# Editing an antibody Fv against a Shewanella zinc finger protein

Our target is the TraR/DksA C4-type zinc finger protein from Shewanella.

Target sequence: MKTDNIVDKLSKIEIDLKTQAQRFLPHNMAHLNLQTHTISQSIQLMTETLGKKHPITLQLIQLDAAWCQLEMGLYGLCSDCEIQINHQVLEQFPLKQRCSSCEEKHLHLAHKRKLSHC

Starting Fv, numbered sequentially along each chain: VH: QVQLQQSGPGLVKPSQTLSLTCGISGDSITGSIIAWNWLRQSPSRGLEWLGRTYYSGSWRNDYAVSMKSRITINPDTSRNQFSLQLNSVTPEDTAVYYCARLKQLEDGDPVGKIDVWGRGTLVTVSS VL: QSVLTQPPSASGTPGQRVTISCSGSSSNIGSGVVNWYQQVPGKPPKLLIYYHIRRASGVSDRFSGSKSGTSASLAISGLQSEDEADYYCEANDSNTNETVFGGGTKLTVL

Here is the predicted structure of the unmutated complex.
Amino acid sequence: MKTDNIVDKLSKIEIDLKTQAQRFLPHNMAHLNLQTHTISQSIQLMTETLGKKHPITLQLIQLDAAWCQLEMGLYGLCSDCEIQINHQVLEQFPLKQRCSSCEEKHLHLAHKRKLSHC
Amino acid sequence: QVQLQQSGPGLVKPSQTLSLTCGISGDSITGSIIAWNWLRQSPSRGLEWLGRTYYSGSWRNDYAVSMKSRITINPDTSRNQFSLQLNSVTPEDTAVYYCARLKQLEDGDPVGKIDVWGRGTLVTVSS
Amino acid sequence: QSVLTQPPSASGTPGQRVTISCSGSSSNIGSGVVNWYQQVPGKPPKLLIYYHIRRASGVSDRFSGSKSGTSASLAISGLQSEDEADYYCEANDSNTNETVFGGGTKLTVL
């Protein structure tokens, strides 16, 4: 999988996720346009309105991590053990952060990953 | 932060060699996932990429096909700088020359974004 | 002349939305990443939008980018006088491994 292919995928996911998130905004926030927000700003807003464990909030957190990994040259490496995640898995699930063994080990870990250095 | 300082003569006679140097501060020329580029800009041709040098296991160069027979870009790791030499210049080579840093997406593949630019050096080719 | 095609000029009045197109081919925009640069007269280009849609640090949220097929677009909403500049799109060519630019668009704020 070439890096240019993953940029297309991540950019489309970002647009789609922000569109979905927009539909969950309460009436008093309907004037906001999430497409102009950074992913960090979107995560903060979704955490406050829907909660940290909401599927939209979790996907935005994973997207932020994926962009950060890509900009650091680390995209596709397991966040825990740093081995290469299976390319076919990444093709289907571009936001995957852990390899299968590390994912099983961390089934109960609910906290988001936040990459401050991006 | 990262800054690029260009130096070199602003006037070059036709048929001579244009020679410019770009010093790097705040970053290492051997930095991971980085390529060092030369570009130029003129009213007639706009913004043109000339070539790059980058380290990935060994030093590598890419040159624009149009410039390949006349251009050399060399790193100088001891001085943390890189140079441009353009041979056999003509008045068509008159332009503002820029050095720039490209931040790569992957090691060994100089695709990415040009995130730092030098201030530019006007080079005039004239008798 | 330029490998990527941009309109040579664009204009708008303060508060309006302006778009600048960038047309390429399957070997550059179609297969690669698209970046945009802003150049104020007398200064070097400055990274504005990278990887199709991402804003560089310090760039106003009035700027946004998009890519579709072999074309890309830069949008500027809430146009302001300081937006008056030249704008360039850029991509890598997968056949030649060259960095290629559009011809630039001179934006005038009326």

Every structure and binding effect described here is computed, and none is measured.

## Light-chain G32L

We begin with light-chain G32L, in CDR-L1, and it ranks lower than the starting design, which is our reference. The glycine only grazes the target's Asp4 and Asp8, whereas the leucine rests against Asp4. Elsewhere, light-chain Arg54 loses its salt bridge to target Glu14. A plausible reading is that leucine covers part of a charged group without offering it a polar partner. We keep the glycine.

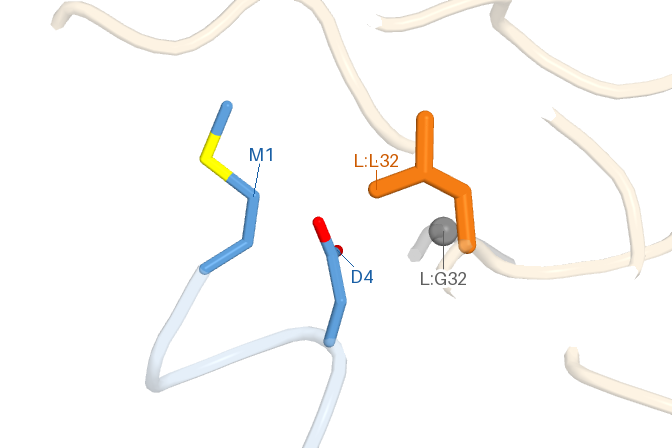
Light-chain G32L near target Met1 and Asp4, with the old side chain in gray, the new one in orange and target residues in blue. Only one of the repeated predictions is pictured each time, with dashes for its possible hydrogen bonds; the discussion ignores those that don't recur across predictions.

## Light-chain H52N and N95D

Next we pair light-chain H52N with N95D, and predicted affinity decreases sharply. In the reference, light-chain His52 in CDR-L2 lies against target Val7 and hydrogen-bonds to Asp8. Light-chain Asn95, in CDR-L3, has no lasting contact with the target.

The variant cannot be placed reliably, so we have no new contacts to inspect. You might suspect the loss of the histidine ring, but the added negative charge could also matter. Neither edit stays.

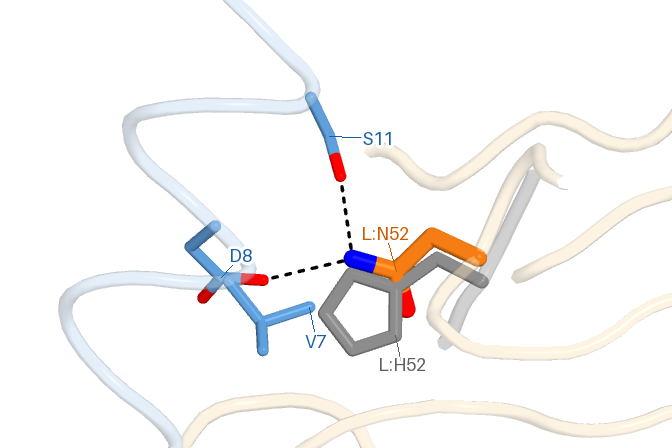
Light-chain H52N with target Val7, Asp8 and Ser11.

## Light-chain G32F

Back in CDR-L1, light-chain G32F ranks far worse than the reference. Where glycine sits lightly beside target Asp4 and Asp8, we now have a rigid aromatic ring, and no convincing binding arrangement emerges. Together with the leucine result, this suggests that a bulky hydrophobic group is a poor match for this acidic patch. The reference stands.

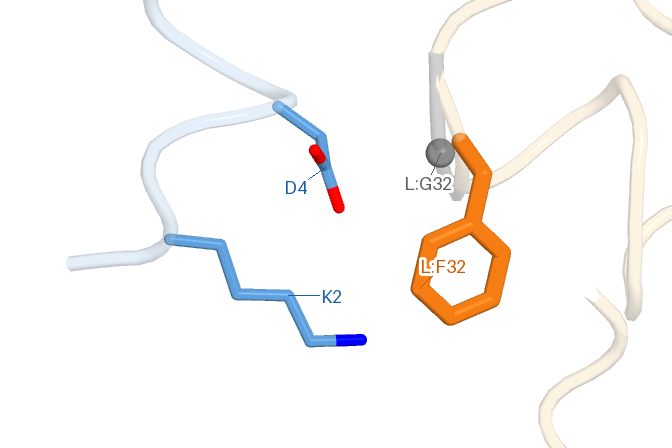
Light-chain G32F with target Lys2 and Asp4.

## Heavy-chain L105W and light-chain V33T

The variant combining heavy-chain L105W and light-chain V33T underperforms badly in silico. In the reference, heavy-chain Leu105 in CDR-H3 nestles against target Thr3 and Leu70, while light-chain Val33 in CDR-L1 meets target Val7.

Tryptophan may need more room than the site offers, and threonine puts a hydroxyl where a methyl group faces a nonpolar neighbor. Without a trustworthy model of the complex, both explanations remain guesses. We set the pair aside.

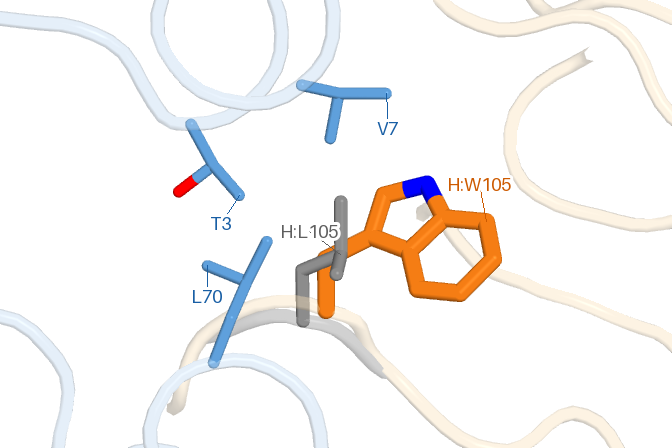
Heavy-chain L105W, overlaid on the reference pose, with target Thr3, Val7 and Leu70.

## Heavy-chain I33K and light-chain Y51W

Now take heavy-chain I33K with light-chain Y51W, a variant that ranks far lower. Beforehand, heavy-chain Ile33 in CDR-H1 just brushes target Glu71, Met72 and Gly73, and light-chain Tyr51 in CDR-L2 leans on target Trp67. Afterward, the antibody's placement is uncertain.

A lysine near a glutamate sounds attractive, as does a larger ring beside a tryptophan. Yet at least one of these edits, or their combination, is poorly tolerated, and we stay with the starting design.

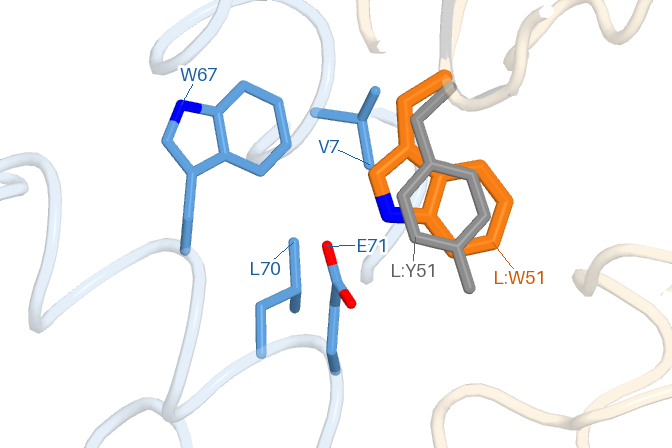
Light-chain Y51W, overlaid on the reference pose, with target Val7, Trp67, Leu70 and Glu71.

## Light-chain G32R and Y50R

With light-chain G32R and Y50R, predicted affinity increases. Light-chain Arg32 forms a salt bridge with target Asp4, which the glycine hardly reaches. At light-chain framework position 50, tyrosine's hydrogen bond and packing with target Glu71 give way to a salt bridge with the same residue. Nearby, light-chain Val33 gains a backbone hydrogen bond to target Asp4, and light-chain Tyr51 extends its contact to target Glu71.

There are possible costs. Light-chain Arg32 approaches a like charge in target Lys2, as does heavy-chain Asp109 in target Asp4. Light-chain Arg54 also loses its bridge to target Glu14, just as with G32L, so that loss alone does not decide the ranking.

Charge pairing probably outweighs these costs, although we cannot divide the credit between the arginines. This variant becomes the reference.

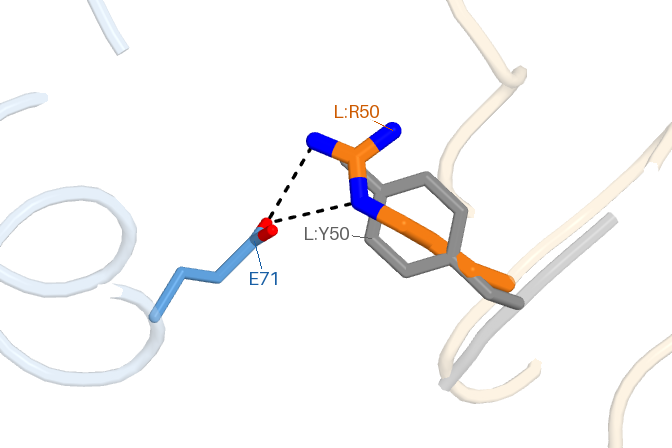
Light-chain Y50R with target Glu71.

## Light-chain Y51V and R54Y

In CDR-L2, light-chain Y51V and R54Y together rank far worse than the new reference. Both original side chains lie against target Trp67. Both also engage target Glu71, the tyrosine by packing and the arginine through a salt bridge.

The variant yields no dependable pose. We can only infer that shortening one side chain and removing the other's charge disrupts this cluster. We keep the original residues.

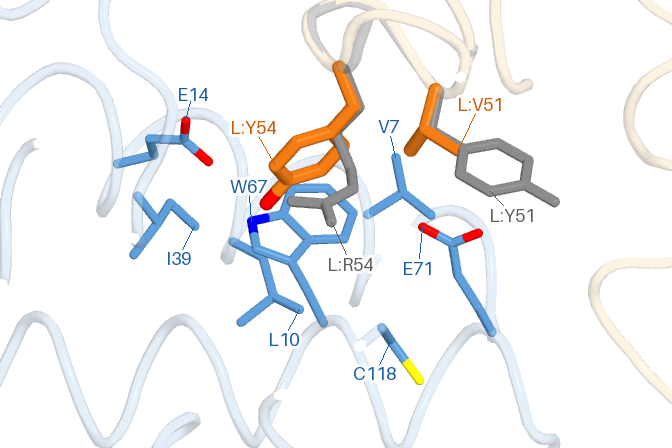
Light-chain Y51V and R54Y, overlaid on the reference pose, with target residues including Glu14, Trp67 and Glu71.

## Heavy-chain I33L

On its own, heavy-chain I33L outperforms the reference in silico. In that reference the isoleucine has no persistent target contact, while the leucine lightly touches target Met72 and Gly73, where a helix gives way to a loop.

Leucine is the same size but branches farther from the backbone, which may suit an approach to the methionine. So faint a contact explains the gain only in part. We carry the edit forward.

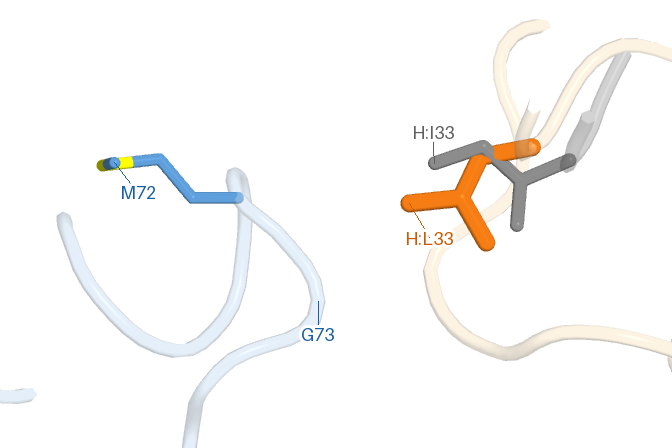
Heavy-chain I33L with target Met72 and Gly73.

## Heavy-chain L105V

When we make heavy-chain L105V, predicted affinity decreases. The leucine at this point spans target Thr3, Leu70 and Glu71, but valine, one carbon shorter, retains only Thr3. Being hydrophobic is apparently not enough here, because the side chain also needs reach. Leucine stays.

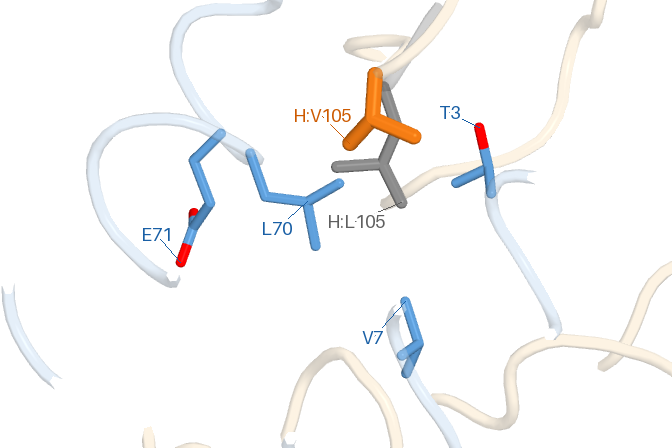
Heavy-chain L105V with target Thr3, Val7, Leu70 and Glu71.

## Light-chain R55K

Light-chain R55K, in CDR-L2, ranks about level with the reference. Arginine donates a hydrogen bond to the backbone of target Thr36, and lysine does the same. Either long, positively charged donor seems adequate, and with no clear gain we retain the arginine.

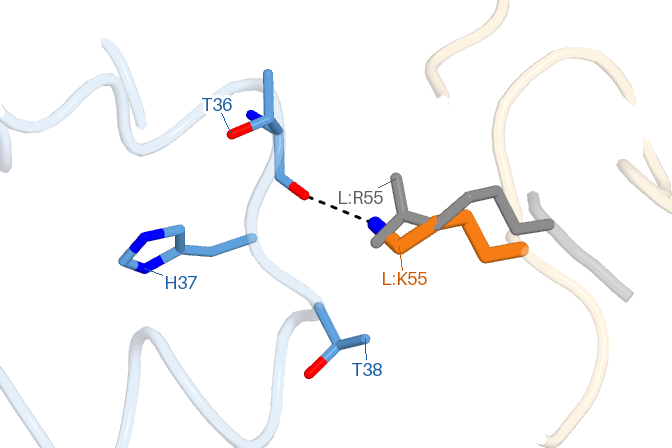
Light-chain R55K with target Thr36, His37 and Thr38.

## Heavy-chain D109E and K113H

Turning to CDR-H3, we combine heavy-chain D109E and K113H, and the variant ranks higher. Heavy-chain Asp109 sits close to the negative charge of target Asp4, whereas its glutamate replacement has no consistent target contact. Heavy-chain Lys113 forms a salt bridge with target Glu71, which the histidine only skims. Meanwhile, light-chain Asp61 regains a contact with target Thr36.

Notice that the ranking improves although a salt bridge disappears. Relief of repulsion may be responsible, and the lysine may be dispensable with light-chain Arg50 and Arg54 already serving target Glu71. Neither edit is tested alone, and both enter the reference.

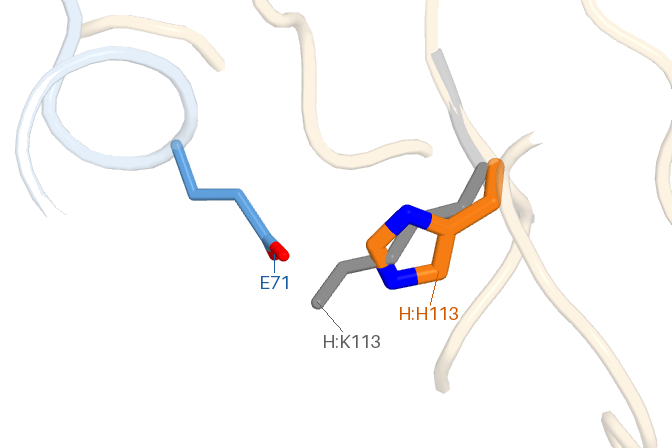
Heavy-chain K113H with target Glu71.

## Light-chain Y51T and I53L

Light-chain Y51T with I53L brings a large decrease in predicted affinity. At light-chain position 51, threonine still touches target Trp67 and picks up Val7, but lacks the tyrosine's contact with Glu71. At light-chain position 53, leucine keeps the isoleucine's contact with target Ser11 while shifting from Glu14 to Ile15.

New nonpolar contacts evidently need not make up for the ones they replace. Every variant that alters light-chain Tyr51 has fared much worse, though always with a second edit present. The reference is unchanged.

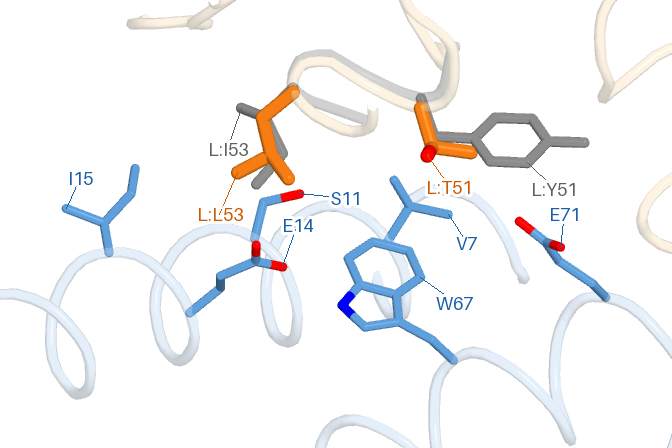
Light-chain Y51T and I53L with target Val7, Ser11, Glu14, Ile15, Trp67 and Glu71.

## Heavy-chain Q104T and light-chain S31T

Heavy-chain Q104T and light-chain S31T leave the ranking essentially unchanged. Neither glutamine nor threonine at heavy-chain position 104 holds on to the target, and light-chain position 31 stays at the fringe of target Asp4. Heavy-chain Val111 gains a contact with that same aspartate, without evident benefit. These look like peripheral edits, and we adopt neither.

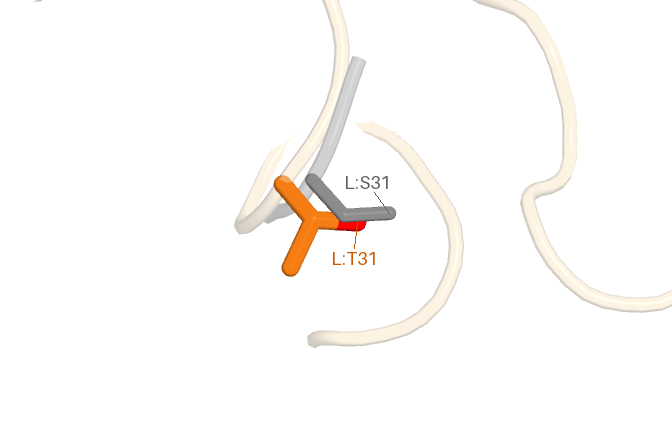
Light-chain S31T, with no target residue near enough to be drawn.

## Heavy-chain L105V in the edited CDR-H3

We revisit heavy-chain L105V, now with Glu109 and His113 in the same loop, and it underperforms the reference in silico. Once more, valine keeps target Thr3 and gives up the leucine's contacts with Leu70 and Glu71. Seeing this in both backgrounds strengthens the inference that reach matters, and we keep the leucine.

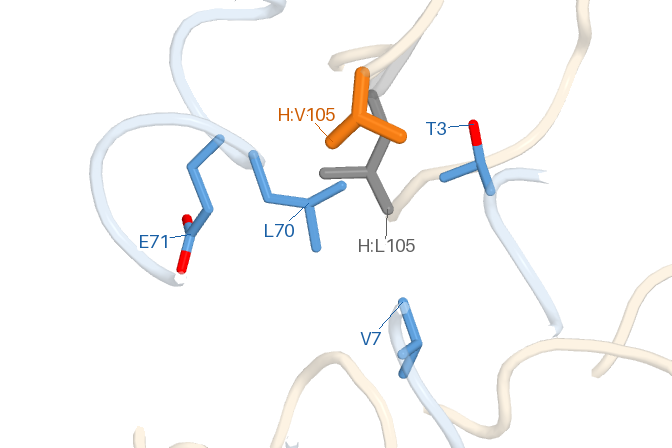
Heavy-chain L105V in the edited loop, with target Thr3, Val7, Leu70 and Glu71.

## The edits carried forward

The best design overall carries light-chain G32R and Y50R with heavy-chain I33L, D109E and K113H. It ranks far better than the start, and its interface is predicted with confidence. In this model, heavy-chain Leu33 settles against target Met72, and light-chain Arg54 again bridges to target Glu14.

Final Fv: VH: QVQLQQSGPGLVKPSQTLSLTCGISGDSITGSLIAWNWLRQSPSRGLEWLGRTYYSGSWRNDYAVSMKSRITINPDTSRNQFSLQLNSVTPEDTAVYYCARLKQLEDGEPVGHIDVWGRGTLVTVSS VL: QSVLTQPPSASGTPGQRVTISCSGSSSNIGSRVVNWYQQVPGKPPKLLIRYHIRRASGVSDRFSGSKSGTSASLAISGLQSEDEADYYCEANDSNTNETVFGGGTKLTVL

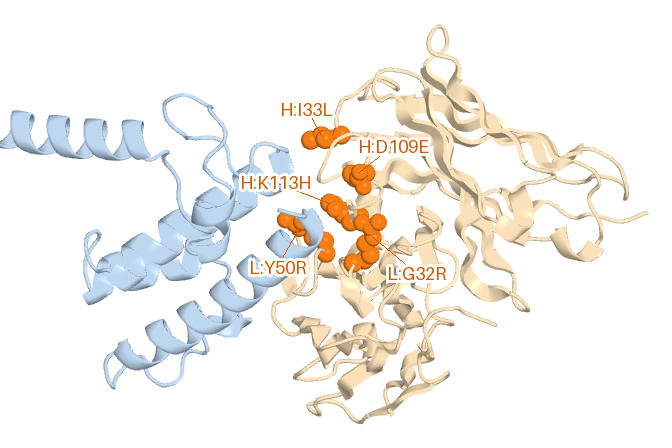
The whole final complex, with the target in pale blue, the binder in pale orange and side chains that differ from the start as orange spheres.

So what does this target want? The predictions favor positive partners for its acidic helical surface, supplied by the light chain: Arg32 for target Asp4, Lys67 for target Asp8, Arg50 for target Glu71, and Arg54 for target Glu14 and Glu71.

Around those charges, they favor keeping the light chain's close fit: Tyr51 against target Trp67, Val33 and His52 against target Val7, and Ile53 along target Ser11 and Glu14. Light-chain position 55 accepts arginine or lysine as a donor to the backbone of target Thr36.

On the heavy chain, they favor leucine at position 33, beside target Met72, and at position 105, reaching from target Thr3 to Leu70 and Glu71. Heavy-chain Glu109 and His113 are favored as a pair.

The predictions argue against bulky hydrophobic residues at light-chain position 32 and against shortening heavy-chain Leu105. More tentatively, because the evidence comes from paired edits, they discourage enlarging that leucine, leaving an acidic side chain close to target Asp4, or disturbing light-chain positions 51 through 54.